# Design review: a minibinder for a PPOX class F420-dependent oxidoreductase

Target, a PPOX class F420-dependent oxidoreductase from Actinomycetes bacterium: MSLLTRLNDTQYRFLHAIRHPGALDVGRRPGTAKDFSALNGGRHALIVTFRRSGEPIPTPVNFGLDGEGRLYFRSERRVPKVRRIENDPHVRVCPCNFRGKPTGPVTEGRARVLPKEEETHAYKALAANWGPGSRPYEKLADRYLEWHGAYVEVIPA

Starting binder: DEEYIKKVIEESIEEIKKTDDDKEIFSILFEGFLKIYNNAPSEEKKRKYAIFFFLFLFLLLYGP

The predicted pose of the binder on its target:
């Protein structure tokens, strides 16, 4: 097992172990906010996706907003949240801290996985909030982890 | 020592679960790393633990 595979597994286990219990409740009620303005100034959003059963699954993500209030995040293409979005584009979004503790109002949203030609805009929105460090990470992960990025756009619904 | 590393990790997670402050979370992680680093049995192990921790932090800050 490679060092990078061990790092990825360790990161996954760590993030799961520290997840705030308040994250579990966000998907249980409809959101009341109309846009993503409560996310301004923050770095993390809680994205709630839904299983076919209707079960809400909260996942904290690093996000960026563009100038039109659209939310972008990046994930590995084969993770369950990407498949859930492909099956059901409804999501719920709120600001959160690193552990996924909700820190603001919930917005109903509609998510889609972006085709390659739309990924540059998503990257720029992320880089505006997080800095350019994600490009070296993406190259390293693609080369050594067979990590294949998926960019996701979320609009208020 | 593997048992010591597991103990530090478990203690760090339990401390992190008591806080809502992201800066405190990263402080707890760094302090846990220092315990593991300072207790390492050799200079080779110290270097391996430092490399692993730096990469782990990079993935937390800039990864998916």
């Amino acid at each position: 097992m490679s060092l990078l595979t061990r790092l990825n597994d360790t990161q996954y286990r760590f993030l799961h172990a520290i997840r705030h219990p308040g994250a579990l409740d966000v998907g249980r009620r409809p959101g009341t906010a109309k846009d993503f303005s409560a996310l301004n100034g923050g770095r993390h959003a809680l994205i709630v996706t839904f299983r076919r059963s209707g079960e809400p699954i909260p996942t904290p993500v690093n996000f960026g907003l563009d100038g039109e209030g659209r939310l972008y995040f990046r994930s590995e293409r084969r993770v369950p949240k990407v498949r859930r979005i492909e099956n059901d584009p409804h999501v719920r979004v709120c600001p959160c801290n690193f552990r996924g503790k909700p820190t603001g109002p919930v917005t109903e949203g509609r998510a889609r996985v972006l085709p390659k030609e739309e990924e540059t805009h998503a990257y720029k929105a992320l880089a505006a909030n997080w800095g350019p460090g994600s490009r070296p990470y993406e190259k390293l992960a693609d080369r050594y982890l067979e990590w294949h990025g998926a960019y996701v756009e979320v609009i208020p619904a | 020592d593997e048992e010591y590393i597991k103990k530090v990790i478990e203690e760090s997670i339990e401390e992190i679960k008591k806080t809502d402050d992201d800066k405190e979370i990263f402080s707890i992680l760094f302090e846990g790393f220092l315990k593991i680093y300072n207790n390492a049995p050799s200079e080779e192990k110290k270097r391996k633990y430092a490399i692993f921790f730096f990469l782990f932090l990079f993935l937390l800050l800039y990864g998916p």

All structures and binding outcomes below were predicted, and none were measured.

Trial 1. For D20T, predicted binding stayed about level with the starting design, which remained the current lead. Binder Asp20, in the loop after helix 1, had formed a salt bridge with target Lys101. Threonine lost this but kept the backbone hydrogen bond to target Asn97, suggesting that the charge pair contributed little.

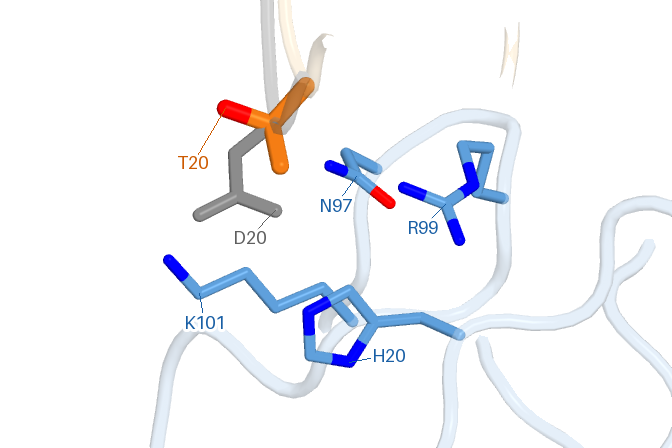
D20T near target Asn97, Arg99 and Lys101, with the old side chain in gray, the new one in orange and target residues in blue. In every panel, a dashed line is a polar contact in that particular model; the text goes by what most predictions agree on, which may be fewer bonds.

Trial 2. With F56N+L61Y, the binder's modelled hold loosened, and the pair was dropped. In binder helix 3, Phe56 had rested against target Thr10, Gln11 and Phe14, whereas asparagine offered only a hydrogen bond to Gln11. Binder Tyr61, like the leucine before it, merely grazed the target. Lost nonpolar surface at 56 was the likelier cause, though neither replacement was isolated.

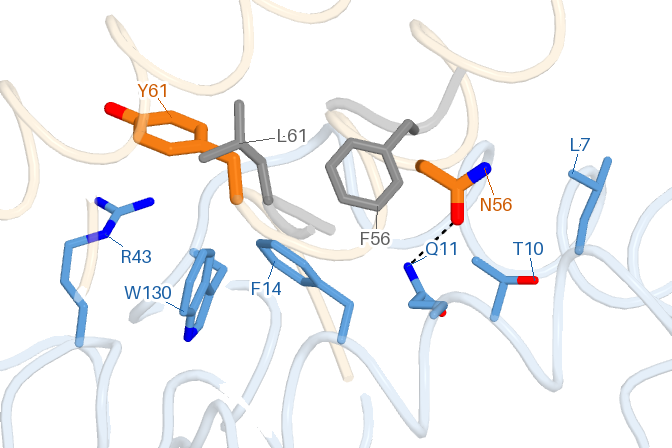
F56N+L61Y with target Thr10, Gln11, Phe14, Arg43 and Trp130.

Trial 3. I13L+I16L compromised predicted affinity and was not kept. In binder helix 1, position 13 traded target Ala17 and Ile18 for Phe14, while position 16 retained Phe14 and Ile18. Leucine is as hydrophobic as isoleucine but branches farther from the backbone, so shape probably mattered at one or both sites.

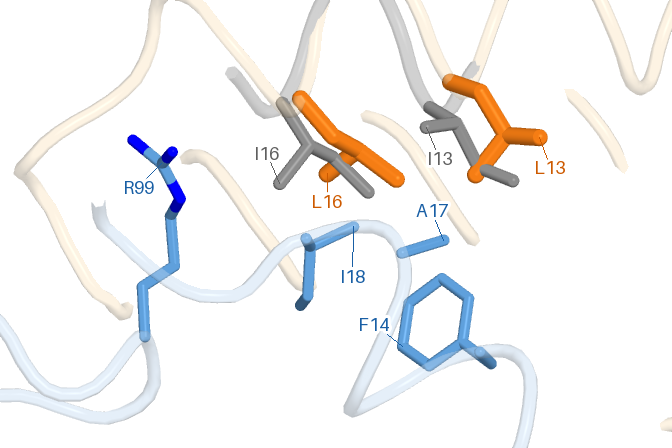
I13L+I16L with target Phe14, Ala17 and Ile18.

Trial 4. L61Y+G63L left predicted affinity about as it was and was not adopted. At the end of binder helix 3, Tyr61 hydrogen-bonded to target Arg43 and Asn62 and lay against Trp130. Binder Leu63 reached target Arg74, Tyr137 and Trp147, where glycine had made only glancing contact. Binder Leu60 and Tyr62 lost contacts, however, which may have offset these gains.

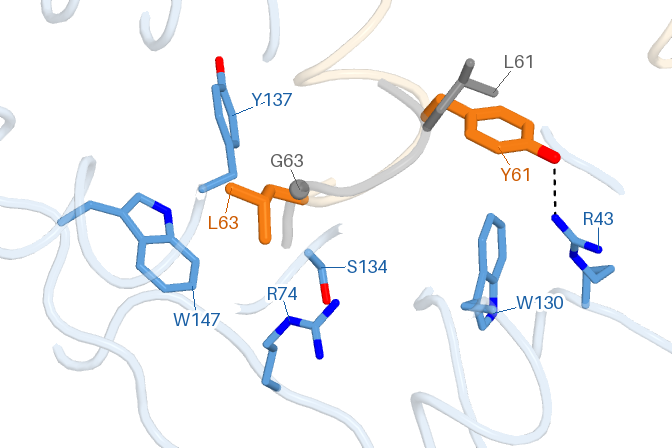
L61Y+G63L with target Arg43, Arg74, Trp130, Tyr137 and Trp147.

Trial 5. For P64R, predicted binding improved, and this design became the current lead. The binder's terminal proline had sat against target Ser75 and Trp147. Arginine instead lay along target Leu15, Pro60 and Phe98, hydrogen-bonded to His44, Asn62 and the Phe98 backbone, and paired its own backbone with those of Asn62 and Arg74. A long aliphatic stem tipped with hydrogen-bond donors appeared to suit this partly nonpolar, partly polar site.

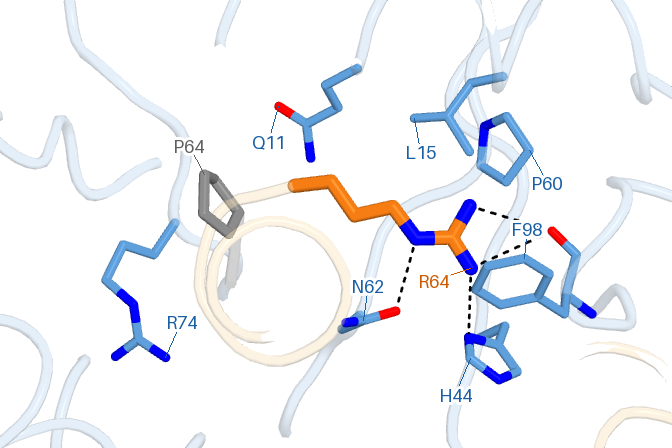
P64R with target Leu15, His44, Pro60, Asn62, Arg74 and Phe98.

Trial 6. With G63S, the modelled hold was essentially unchanged, so glycine stayed. Both residues only brushed the target near Arg74 and Trp147, and binder Leu59 lost its contact with Trp147. The added hydroxyl found no hydrogen-bond partner on the target.

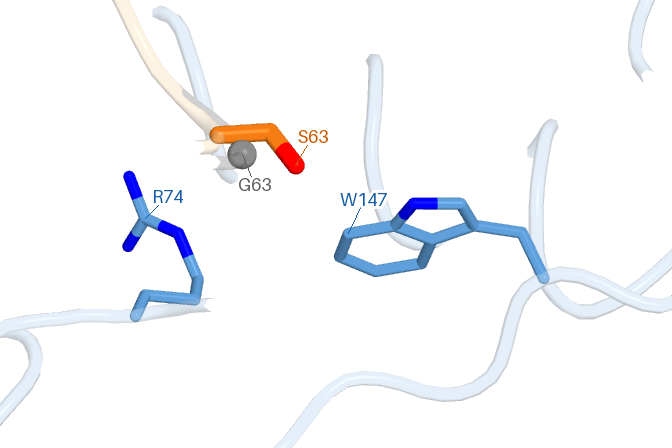
G63S beside target Arg74 and Trp147.

Trial 7. L59P+L61K reduced predicted affinity and was discarded. Binder Leu59 had touched target Leu7, Tyr137 and Trp147 and made a backbone hydrogen bond to Gln11, but proline kept only Tyr137. Binder Lys61 lost the backbone bond to target Asn62, and the binder settled in a different position. Proline lacks the amide hydrogen a helix needs and may have distorted helix 3, although lysine could share the blame.

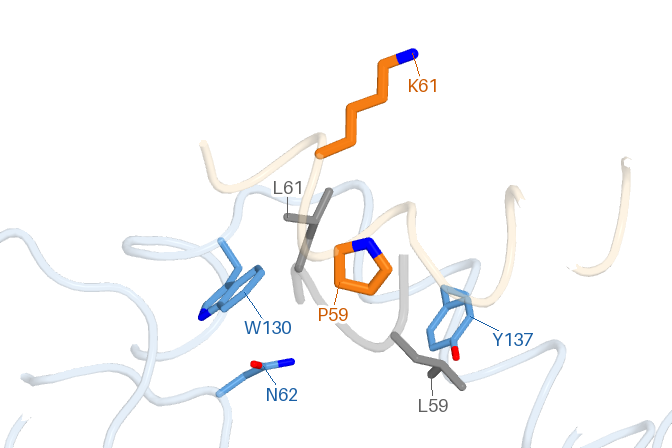
L59P+L61K near target Asn62, Trp130 and Tyr137, with the old binder overlaid on the new pose.

Trial 8. L60F+R64F weakened predicted affinity greatly and was dropped. Binder Leu60 had fitted against target Phe14, Leu15 and Phe98, with a backbone bond to Asn62, while phenylalanine retained only Phe98. Binder Phe64 made no lasting contact, forfeiting all of arginine's hydrogen bonds. Either loss could have been costly.

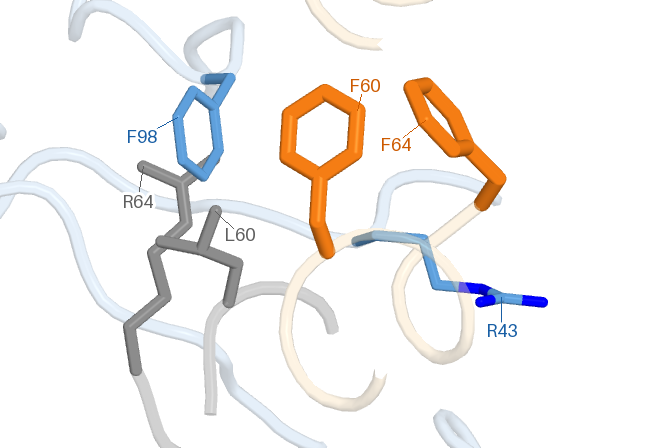
L60F+R64F near target Arg43 and Phe98, with the old binder overlaid on the new pose.

Trial 9. For F56H+R64F, predicted binding deteriorated sharply, and the current lead stood. The more polar histidine at binder position 56 kept target Gln11 but gave up Thr10 and Phe14. Binder Phe64 touched only target Trp147, and its ring could not reproduce arginine's polar bonds. The pair therefore seemed to undermine two separate anchoring points.

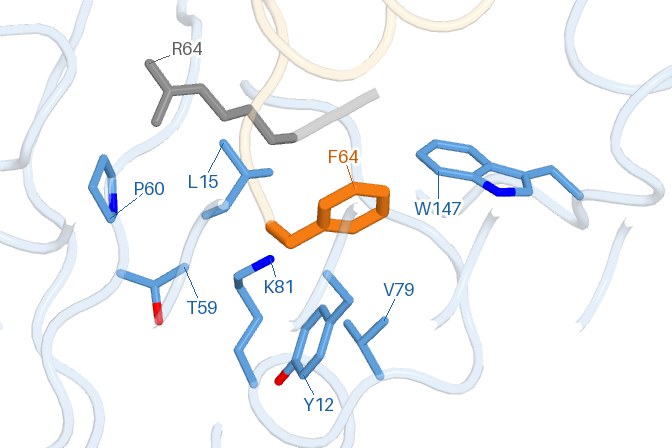
R64F with target Tyr12, Leu15, Pro60 and Trp147.

Trial 10. With F26V+R64Y, the modelled hold became far looser, and neither replacement was kept. In binder helix 2, Phe26 had leaned on target Phe98, which the shorter valine did not reach. Binder Tyr64 retained only target Leu15, and its hydroxyl restored none of the hydrogen bonds. Large losses with different partner replacements pointed to the removal of Arg64 as a shared cause, without isolating it.

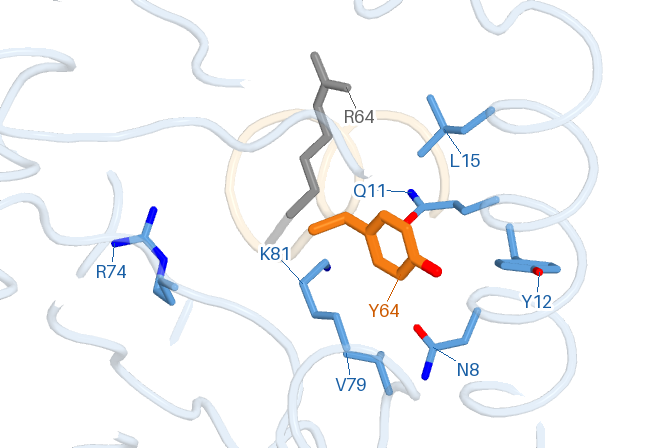
R64Y with target Gln11, Tyr12, Leu15 and Arg74.

Trial 11. F56P+L61T lowered predicted affinity and was set aside. Proline within binder helix 3 kept only target Gln11 of Phe56's partners. The binder moved on the target, and its Thr61 met target Val61, Arg74 and Ser75, hydrogen-bonding to the Arg74 backbone. These additions apparently could not make up for the missing ring and possible strain in the helix.

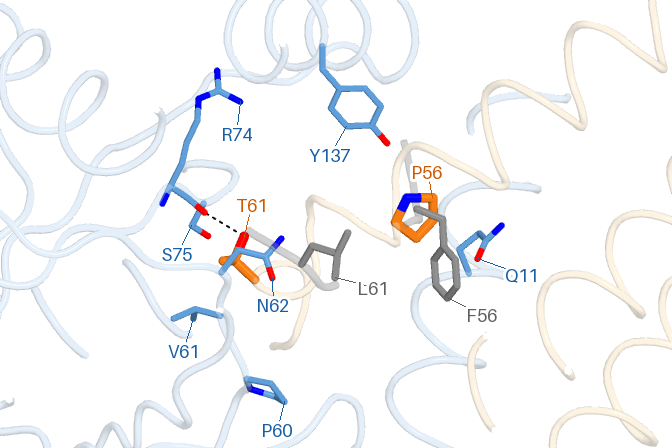
F56P+L61T near target Gln11, Val61, Arg74 and Ser75, with the old binder overlaid on the new pose.

Trial 12. D20S+D22H left predicted affinity much the same and was not carried forward. Serine at binder position 20 gave up salt bridges to target Arg99 and Lys101 and only skimmed Asn97. In helix 2, binder His22 stayed against target Phe98 but lost aspartate's hydrogen bond to its backbone. As in trial 1, negative charge here looked dispensable, perhaps because water competes for such interactions.

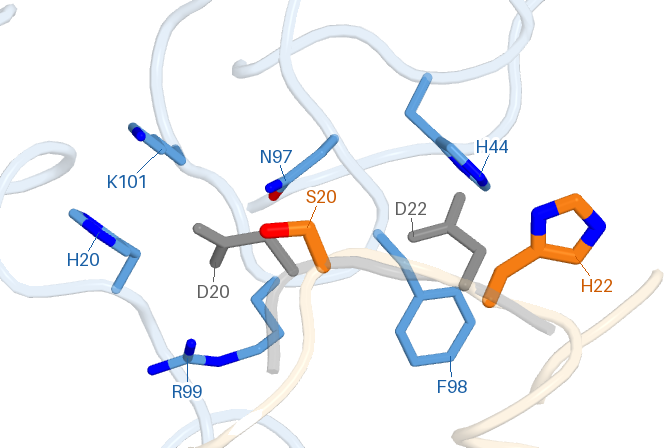
D20S+D22H with target Asn97, Phe98, Arg99 and Lys101.

Trial 13. For K17Q+F26L, predicted binding deteriorated, so the current lead was retained. In binder helix 1, Gln17 preserved lysine's backbone bond to target Arg99 and added a hydrogen bond to the Ala17 backbone. Binder Leu26, like valine earlier, lost target Phe98. The missing aromatic contact was the more plausible cause, though glutamine was not tested alone.

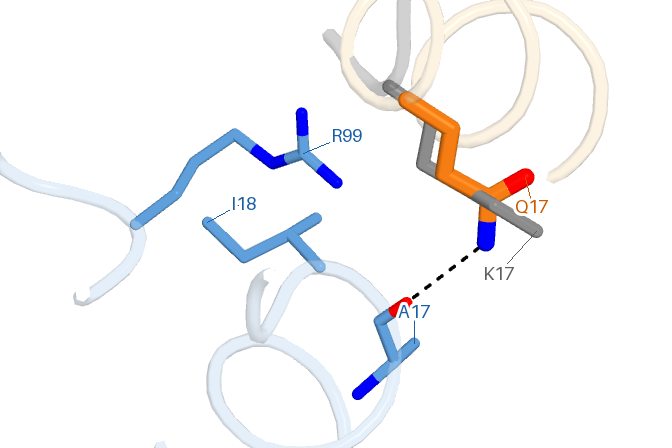
K17Q with target Ala17, Ile18 and Arg99.

Trial 14. With L61F, the modelled hold stayed about the same, and leucine was kept. Binder Phe61 maintained the backbone hydrogen bond to target Asn62 and added contact with Trp130, while binder Arg64 lost target Pro60. The extra aromatic surface brought no evident net benefit.

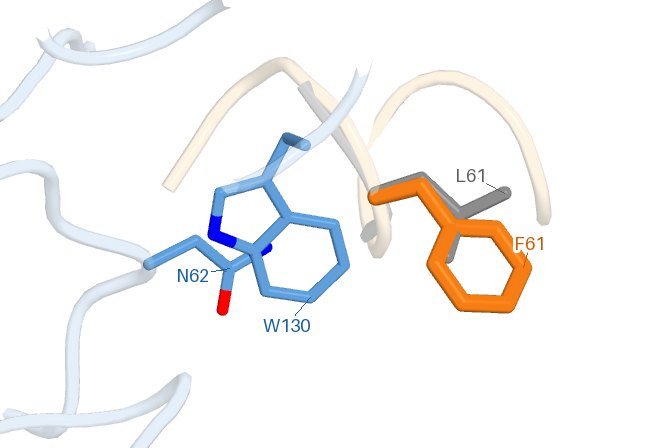
L61F beside target Asn62 and Trp130.

Trial 15. I13V spared predicted affinity but did not displace the current lead. Valine at binder position 13 still met target Ala17 and Ile18, which leucine had left in trial 3. Valine shares isoleucine's branching next to the backbone, so that shape may have mattered more than length.

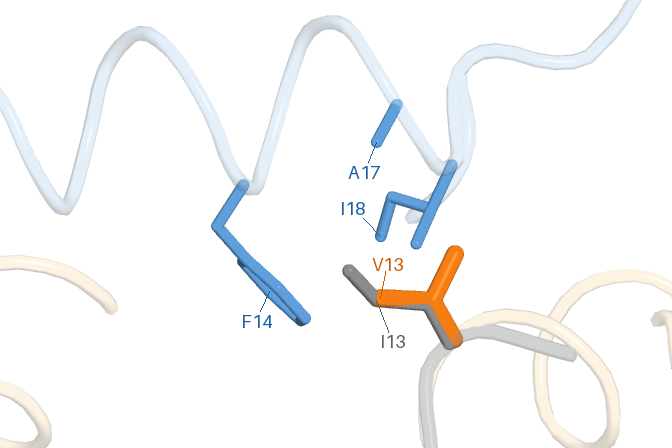
I13V with target Phe14, Ala17 and Ile18.

Trial 16. L61A left predicted affinity roughly where it was and was not taken up. Binder Ala61 kept the backbone bond to target Asn62 and touched Trp130. Since alanine, leucine and phenylalanine performed alike, this position seemed to contribute mainly through its backbone.

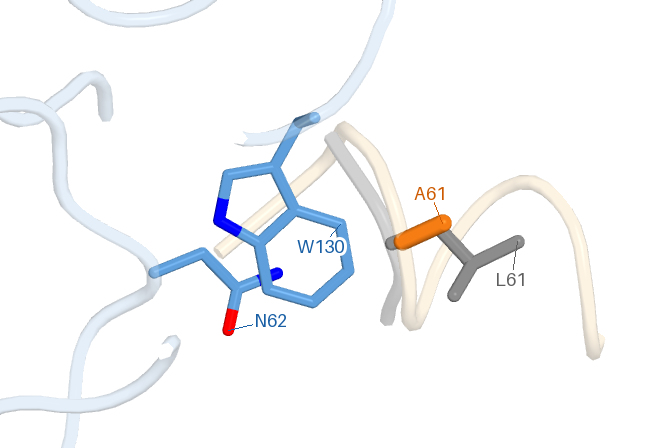
L61A beside target Asn62 and Trp130.

Trial 17. For E10A+F52I, predicted binding improved, and the pair entered the current lead. Binder position 10, in helix 1, had no persistent target contact before or after. In helix 3, binder Phe52 had spanned target Leu3, Arg6, Leu7 and Thr10, whereas isoleucine touched only Leu7. Elsewhere, binder Ile13, Phe58 and Leu59 gained target Phe14, Pro136 and Asn8, respectively, while Leu59 and Leu60 lost backbone hydrogen bonds. The contacts did not clearly explain the gain. The smaller side chain may have eased the fit, or alanine may have stabilized helix 1.

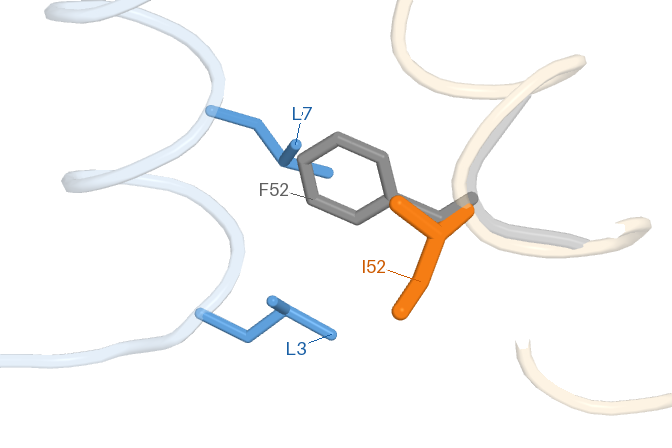
F52I near target Leu3 and Leu7, with the old binder overlaid on the new pose.

Trial 18. With A50S, the modelled hold was about unchanged, and alanine stayed. Neither residue at this position in binder helix 3 engaged the target, consistent with the neutral result.

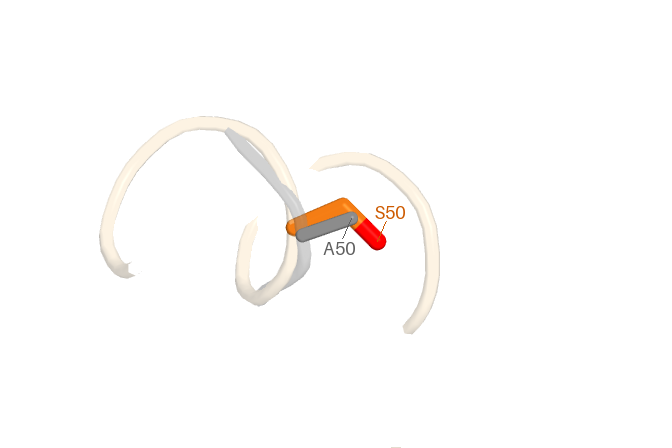
A50S, with no target residue close enough to be drawn.

The best design overall came from trial 17 and carried E10A+F52I+P64R. It was predicted to bind better than the starting design, with a confidently modelled interface.

Final binder: DEEYIKKVIAESIEEIKKTDDDKEIFSILFEGFLKIYNNAPSEEKKRKYAIIFFLFLFLLLYGR

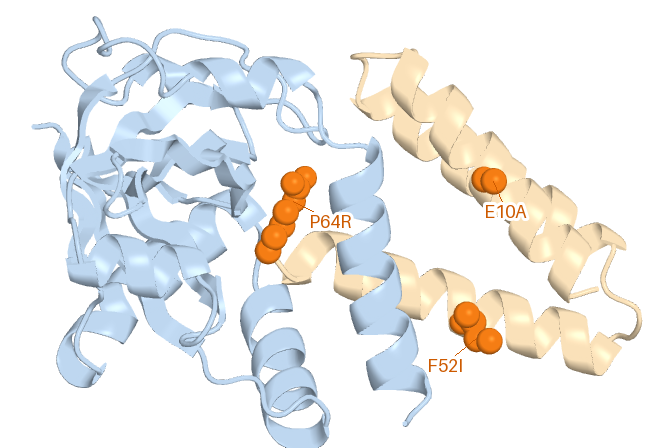
The final complex, with the target in pale blue, the binder in pale orange and side chains that differ from the start as orange spheres.

The predictions favored arginine at binder position 64, the only replacement that improved modelled binding by itself. In the final model it lay against target Leu15, Pro60 and Phe98 and hydrogen-bonded to the Asn62 and Phe98 backbones, despite the like charge of target Arg19 nearby. Every pair that put an aromatic residue there fared far worse.

They also favored a nonpolar face covering the target's first helix and Phe98. On the binder, that meant isoleucine or valine at 13, isoleucine at 16, phenylalanine at 26 and 56, and leucine at 59 and 60, although the evidence for most of these came from paired replacements. Isoleucine at 52 was favored together with alanine at 10. Binder Ile25, Leu29, Leu55, Phe58 and Tyr62 also lined the interface but were never varied.

The predictions argued against proline at binder positions 56 or 59, polar residues at 56, smaller side chains at 26, and leucine at both 13 and 16. They left more freedom at 20, 22, 50, 61 and 63, where neither the loss of salt bridges nor extra contacts reliably changed predicted binding.